# Mutating a minibinder against a Class I SAM-dependent methyltransferase

Target, a Class I SAM-dependent methyltransferase (possibly one domain of it): MLDKIDMLKRVGNQYNSILPRLKELGKIKILDIGAGEGIKRYLSKDIIYKTLDFGEKYDYNFNLDSGKLPLKDKEFDVILCMETLEHVMYPKRVLKEIKRVLKDNGTVFISMPNEYNFVQRLYYLFGKKTLVDEPFEVVEKHLHIQKPRVKDIIQVVGGEFKIKKVWYLWQSRASMTNNVAYLIDRGINVLAKIYPSMFSRMVLIEGEKL

Starting minibinder: LSEEIKQTPEYKEYMKQLDKEWLKLLDLEQEVEEEGTQEAIFKFARQFQKIARLIRDFYEKVSQ

All structures and binding changes here are computational predictions, not experimental observations.

## L18→V

Q: The starting design is our first reference. Its L18, in helix 2, packs against target N179. Is predicted binding lost with L18→V?

A: Yes, it declines. V18 finds no lasting contact, and binder W22 and I55 also lose N179. Valine is probably too short to replace leucine's packing, and it cannot hydrogen bond instead.

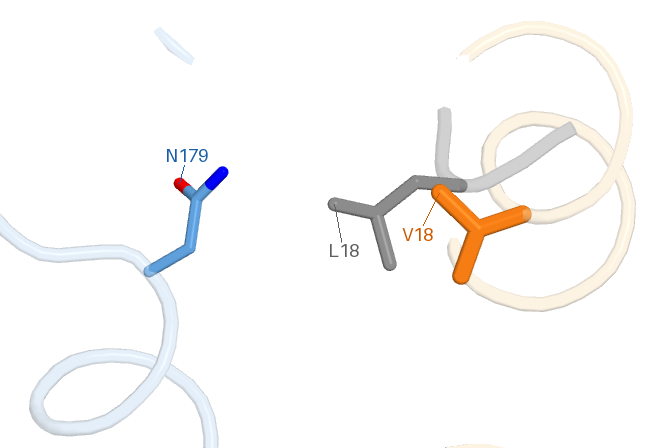
L18→V near target N179, with the old side chain gray, the new one orange and target residues blue. These views use one predicted model apiece and draw its polar contacts as dashes; only those that persist from model to model count as bonds in the text.

## L18→E and I51→T

Q: Binder L18 rests on target N179, and I51, in helix 3, on target L183. Do L18→E and I51→T leave predicted binding intact?

A: Yes, and they improve it, making this mutant the reference. E18 only grazes target M1 and T51 only grazes L183, while binder E33 gains packing against target W167. These contacts don't readily explain the gain, and neither mutation can claim it alone.

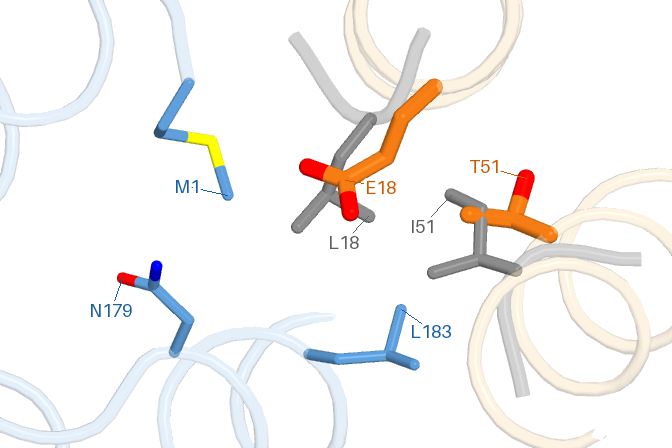
L18→E and I51→T with target M1, N179 and L183.

## M15→R, E33→Q and T51→W

Q: Binder M15 brushes target M1, and T51 brushes L183. Binder E33 forms salt bridges with target K165 and K193 and packs on W167. With M15→R, E33→Q and T51→W, does the modelled hold on the target change?

A: Yes, it weakens sharply, and no reliable bound structure emerges. Tryptophan might crowd L183, or the added positive charge might suit the target poorly, but the causes can't be separated.

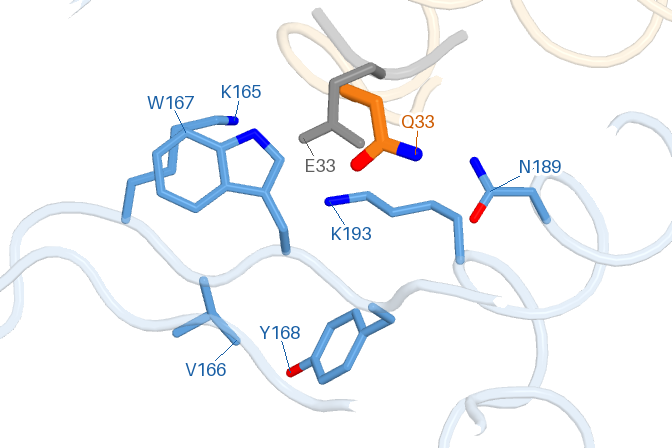
E33→Q with target K165, W167 and K193.

## D19→N, W22→F and E33→G

Q: In helix 2, D19 touches target L2, W22 covers target M1, I5, Y182 and L183, and E33 pairs with the two lysines. Would skipping D19→N, W22→F and E33→G mean missing a better predicted binder?

A: Yes, it is predicted to bind better and becomes the reference. N19 packs on target I5, F22 keeps I5, Y182 and L183, and G33 scarcely reaches K193. Binder Y14 and E18 gain hydrogen bonds to target N179. The smaller ring may let the helix settle differently, though credit is shared. E33's salt bridges appear dispensable.

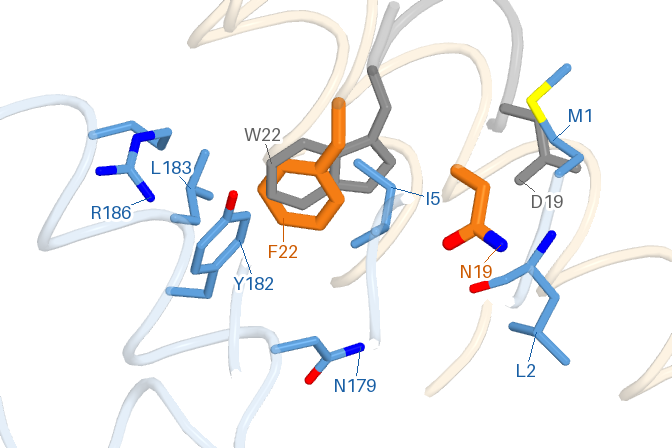
W22→F and D19→N with target L2, I5, Y182 and L183.

## E29→T

Q: Binder E29, in helix 2, forms salt bridges with target R186 and K193. Does E29→T make a better binder in the model?

A: No, a much worse one, with no dependable placement on the target. Threonine is short and neutral, so it probably leaves both positive side chains without their partner.

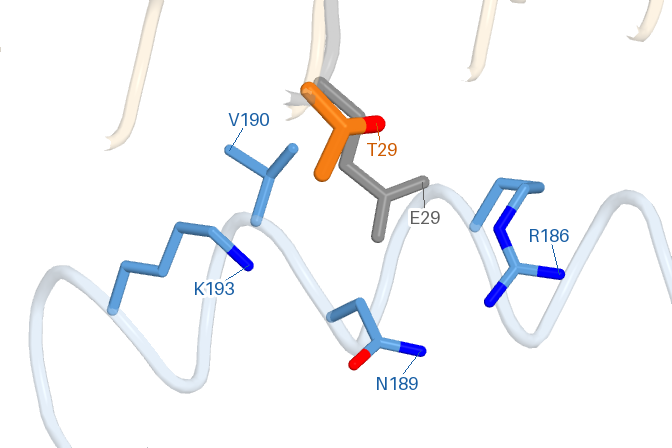
E29→T overlaid on the reference pose, with target R186 and K193.

## Y59→K

Q: Binder Y59, in helix 3, hydrogen bonds to target N179. True or false: with Y59→K, the binder is predicted to bind less well than the reference.

A: False; predicted binding is about the same, and the reference stays. K59 lightly touches target N179 and V180, and binder Y14 loses its bond to N179. These hydrogen bonds seem to contribute little here.

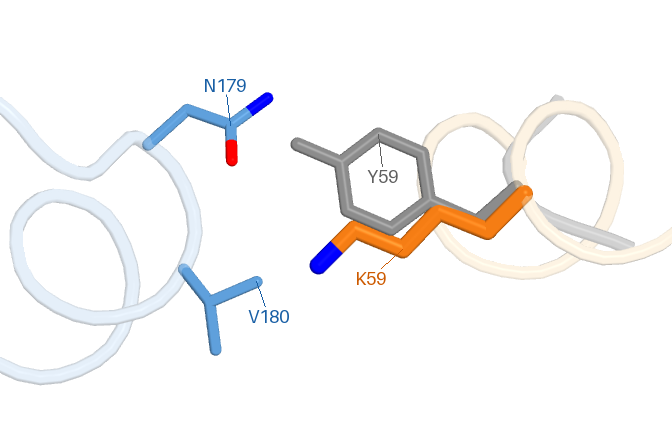
Y59→K with target N179 and V180.

## E18→T

Q: Binder E18 packs against target N179 and hydrogen bonds to it. Is predicted binding lost with E18→T?

A: No, it's gained, and this mutant is the new reference. T18 hardly touches N179, but binder F22 and I55 now pack against it, and E29 gains target N189. A small polar residue may make room for its neighbors. The similarly shaped valine fared poorly in the starting design, so the hydroxyl or the changed surroundings may matter.

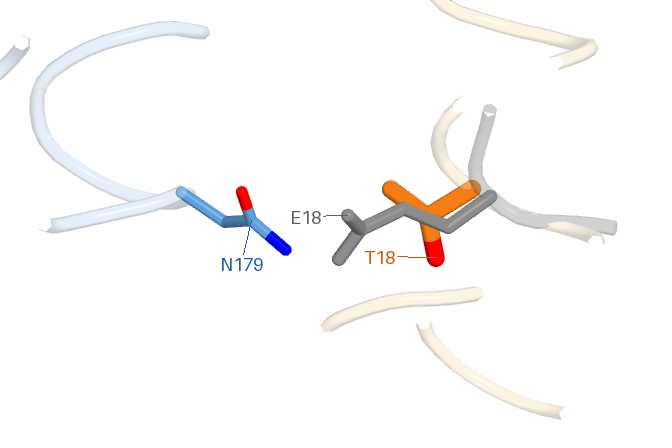
E18→T beside target N179.

## F48→W, A52→I and I55→T

Q: Along helix 3, F48 lies on target L183 and G187, A52 skims L183, and I55 packs on N179 and L183. Do F48→W, A52→I and I55→T leave predicted binding intact?

A: No, they impair it badly. W48 hydrogen bonds to the backbone of L183 and I52 packs on that residue, but T55 barely reaches the target. Binder Y14 and F22 lose target N179, and L26 loses R186. Shifting bulk along helix 3 may disturb how both helices sit.

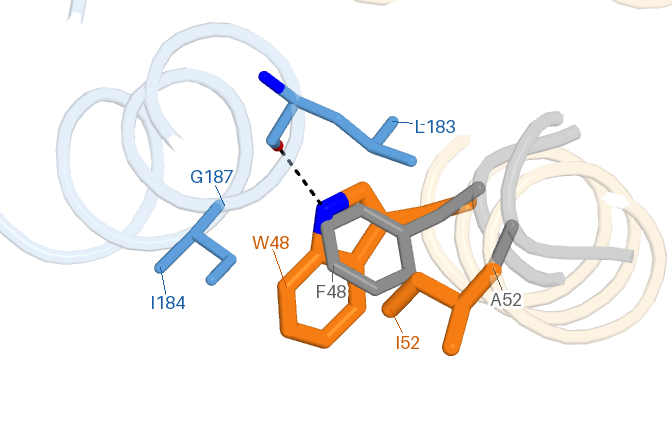
F48→W and A52→I with target L183, I184 and G187.

## N19→L

Q: Binder N19 now hydrogen bonds to target D3 and packs on I5. If we swap in N19→L, does the modelled hold change?

A: Yes, it loses much of its hold, and the complex can't be modelled with confidence. Leucine resembles asparagine in size but has no side-chain hydrogen bond to offer D3, which suggests that polarity matters here.

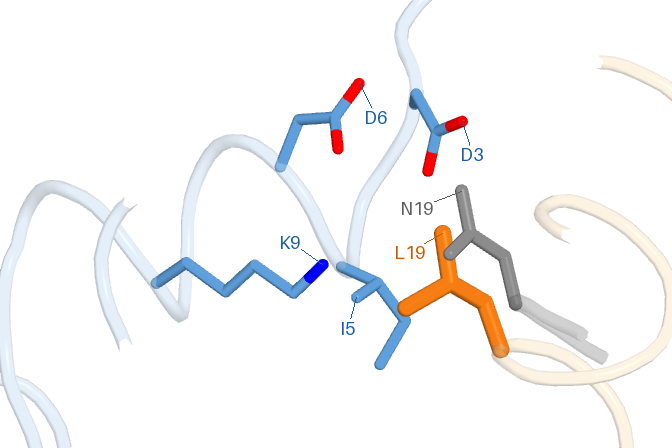
N19→L overlaid on the reference pose, with target D3, I5 and D6.

## F22→V, E29→K and F44→Y

Q: Binder F22 contacts target I5, N179, Y182 and L183, while E29 pairs with target R186 and K193. F44, in helix 3, covers target R186, G187 and V190. Would dropping F22→V, E29→K and F44→Y mean missing a better predicted binder?

A: No, drop it; predicted binding falls steeply, leaving no trustworthy pose. Each mutation is a suspect: valine underfills the hydrophobic patch, lysine faces like charges, and tyrosine adds a hydroxyl to a largely nonpolar contact.

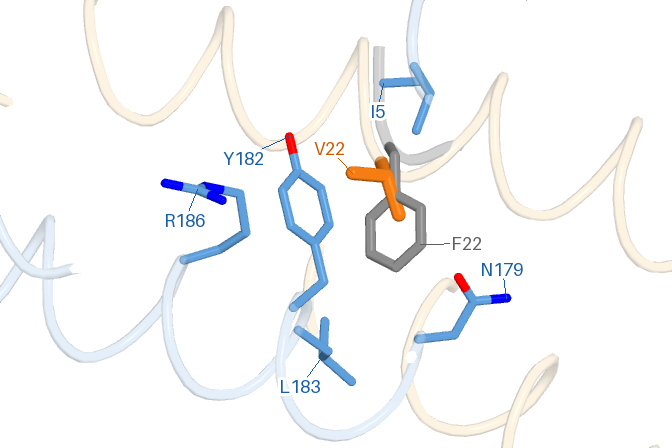
F22→V overlaid on the reference pose, with target I5, Y182 and L183.

## N19→G and Y59→V

Q: Binder N19 engages target D3 and I5, while Y59 now just brushes target V180. Do N19→G and Y59→V improve predicted binding?

A: No, they make it far worse. G19 loses D3 and scarcely meets I5, and V59 has no stable contact. Since position 59 tolerated lysine earlier, glycine is the likelier cause, though both new residues tend to destabilize helices.

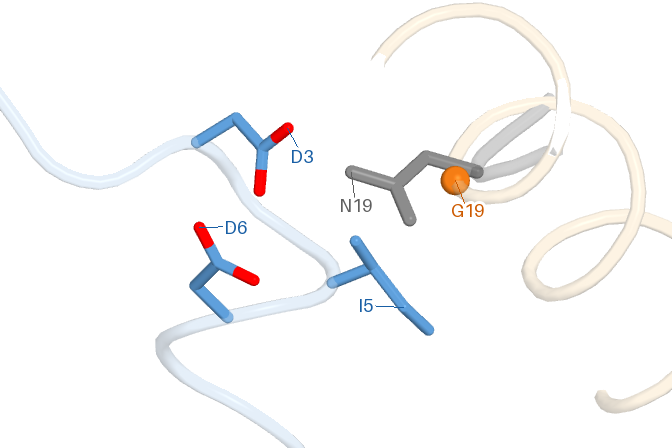
N19→G with target D3, I5 and D6.

## F22→D and L23→K

Q: Binder F22 fills the patch around target I5, Y182 and L183, and its neighbor L23 packs on target K4 and I5. True or false: with F22→D and L23→K, predicted binding falls below the reference's.

A: True, far below, and where the binder sits becomes uncertain. Burying aspartate among hydrophobic residues is probably costly, and K23 may repel target K4.

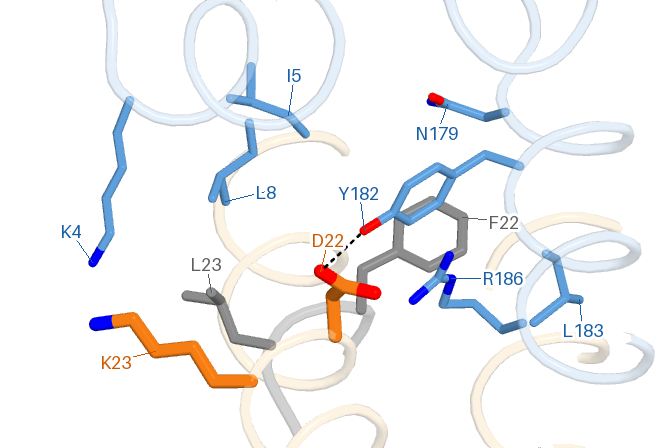
F22→D and L23→K with target K4, I5, Y182 and L183.

## N19→H and F22→W

Q: Binder N19 bonds to target D3 and shares target I5 with F22. Is predicted binding lost with N19→H and F22→W?

A: Yes, it declines greatly. W22 keeps all of phenylalanine's partners, but H19 loses D3 and only skims target K4 and I5, and binder I55 leaves N179. Earlier designs accommodated W22, so suspicion leans toward histidine, or toward crowding between two enlarged side chains a helical turn apart.

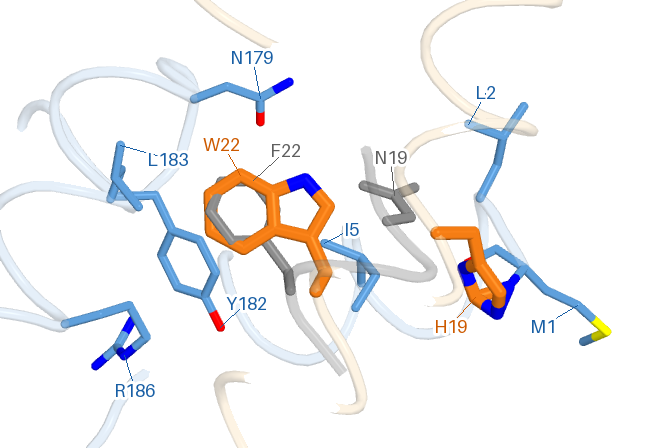
N19→H and F22→W with target I5, N179, Y182 and L183.

## N19→H, F22→L and E29→A

Q: In helix 2, N19 bonds to target D3, F22 covers the hydrophobic patch, and E29 pairs with target R186 and K193. Do N19→H, F22→L and E29→A leave predicted binding intact?

A: No, they impair it severely, and no convincing complex forms. Alanine cannot make the salt bridges, which might be explanation enough, so this says little about leucine at 22.

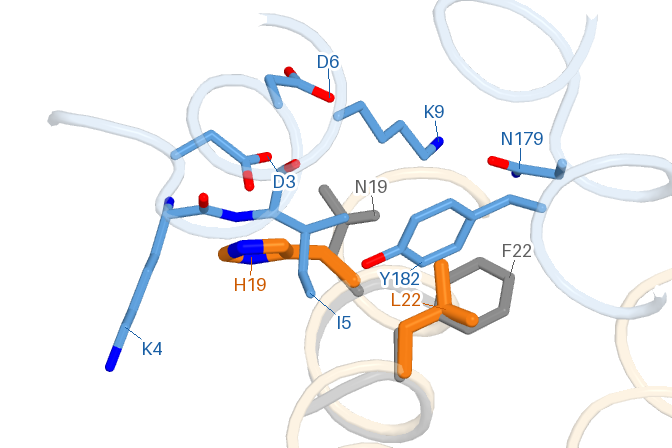
N19→H and F22→L overlaid on the reference pose, with target D3, I5 and Y182.

## E29→M

Q: Besides its salt bridges, binder E29 packs against target N189 and V190. Swap in E29→M: is the modelled grip any different?

A: Yes, much weaker, with no well-defined binding position. Methionine has glutamate's reach and could supply packing, yet it fares as poorly as threonine. The negative charge is probably what counts.

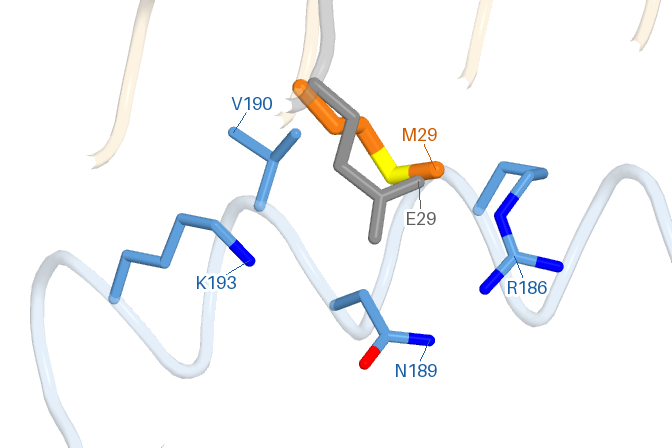
E29→M overlaid on the reference pose, with target R186, N189, V190 and K193.

## F22→H

Q: Binder F22 touches target I5, N179, Y182 and L183. I'm tempted to drop F22→H. Would I miss a better predicted binder?

A: No, drop it; predicted binding declines. H22 retains only Y182, and binder Y14 loses its hydrogen bond to N179. A flat ring seems insufficient: histidine is smaller and more polar, a poorer match for I5 and L183.

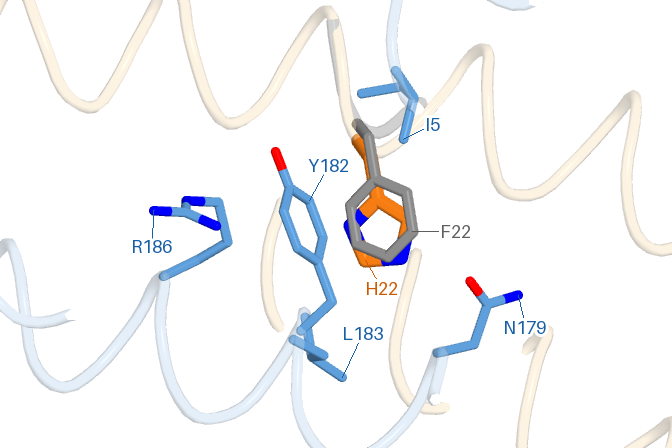
F22→H with target I5, N179, Y182 and L183.

## N19→L, F22→E and F48→G

Q: Binder N19 bonds to target D3, while F22 and F48 meet target L183 from separate helices. Do N19→L, F22→E and F48→G make a better binder in the model?

A: No, a far worse one that can't be placed reliably. N19→L was already damaging alone, and removing both rings likely strips much of the cover from L183.

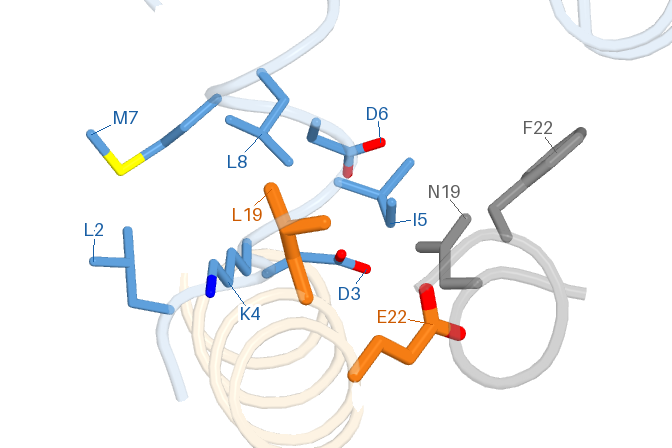
N19→L and F22→E overlaid on the reference pose, with target D3, K4 and I5.

## F48→W

Q: Binder F48 packs on target L183 and G187. True or false: with F48→W alone, predicted binding falls below the reference's.

A: False; it is predicted to bind about as well, so the reference stands. W48 packs on L183 and hydrogen bonds to its backbone, perhaps offsetting the lost G187 contact. The earlier decline with W48 therefore probably came from A52→I, I55→T or the combination.

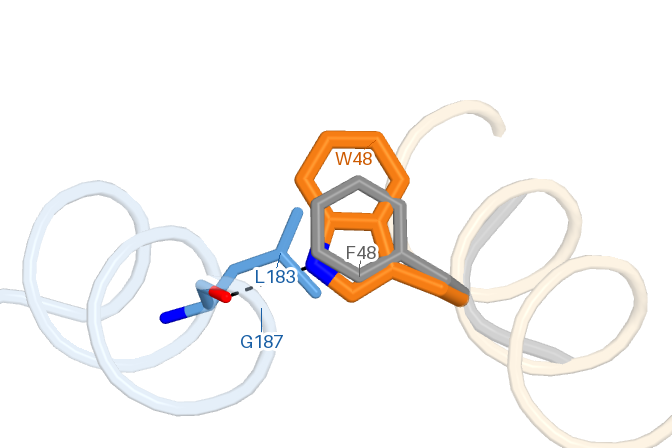
F48→W with target L183 and G187.

## What this target wants

The best design is the reference established by E18→T: LSEEIKQTPEYKEYMKQTNKEFLKLLDLEQEVGEEGTQEAIFKFARQFQKTARLIRDFYEKVSQ

It carries L18→T, D19→N, W22→F, E33→G and I51→T, and is predicted to bind far better than the start, with a confidently modelled interface.

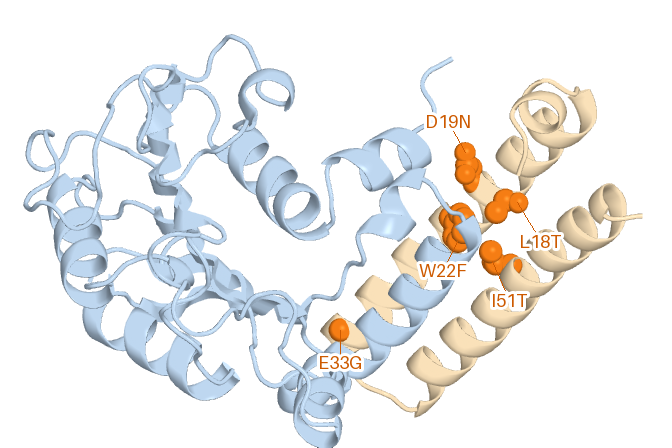
The final complex, with the target pale blue, the binder pale orange and side chains changed from the start as orange spheres.

The predictions favor three features on binder helix 2: asparagine at 19 to hydrogen bond with target D3, a hydrophobic aromatic ring at 22 against target I5, Y182 and L183, and glutamate at 29 between target R186 and K193. Threonine suits position 18, apparently leaving target N179 to neighboring residues.

Hydrophobic packing completes the modelled interface. Binder L23 meets target K4 and I5, L25 and L26 meet R186, F44 covers G187 and V190, and F48 and I55 rest on L183. Of these, only 48 was changed alone, and it accepts phenylalanine or tryptophan. Position 59 tolerated lysine, and salt bridges from 33 appear unnecessary.

The predictions argue against removing the charge at 29, putting leucine at 19 or making 22 polar. With less certainty, they also disfavor glycine or histidine at 19 and reshaping 52 and 55 together.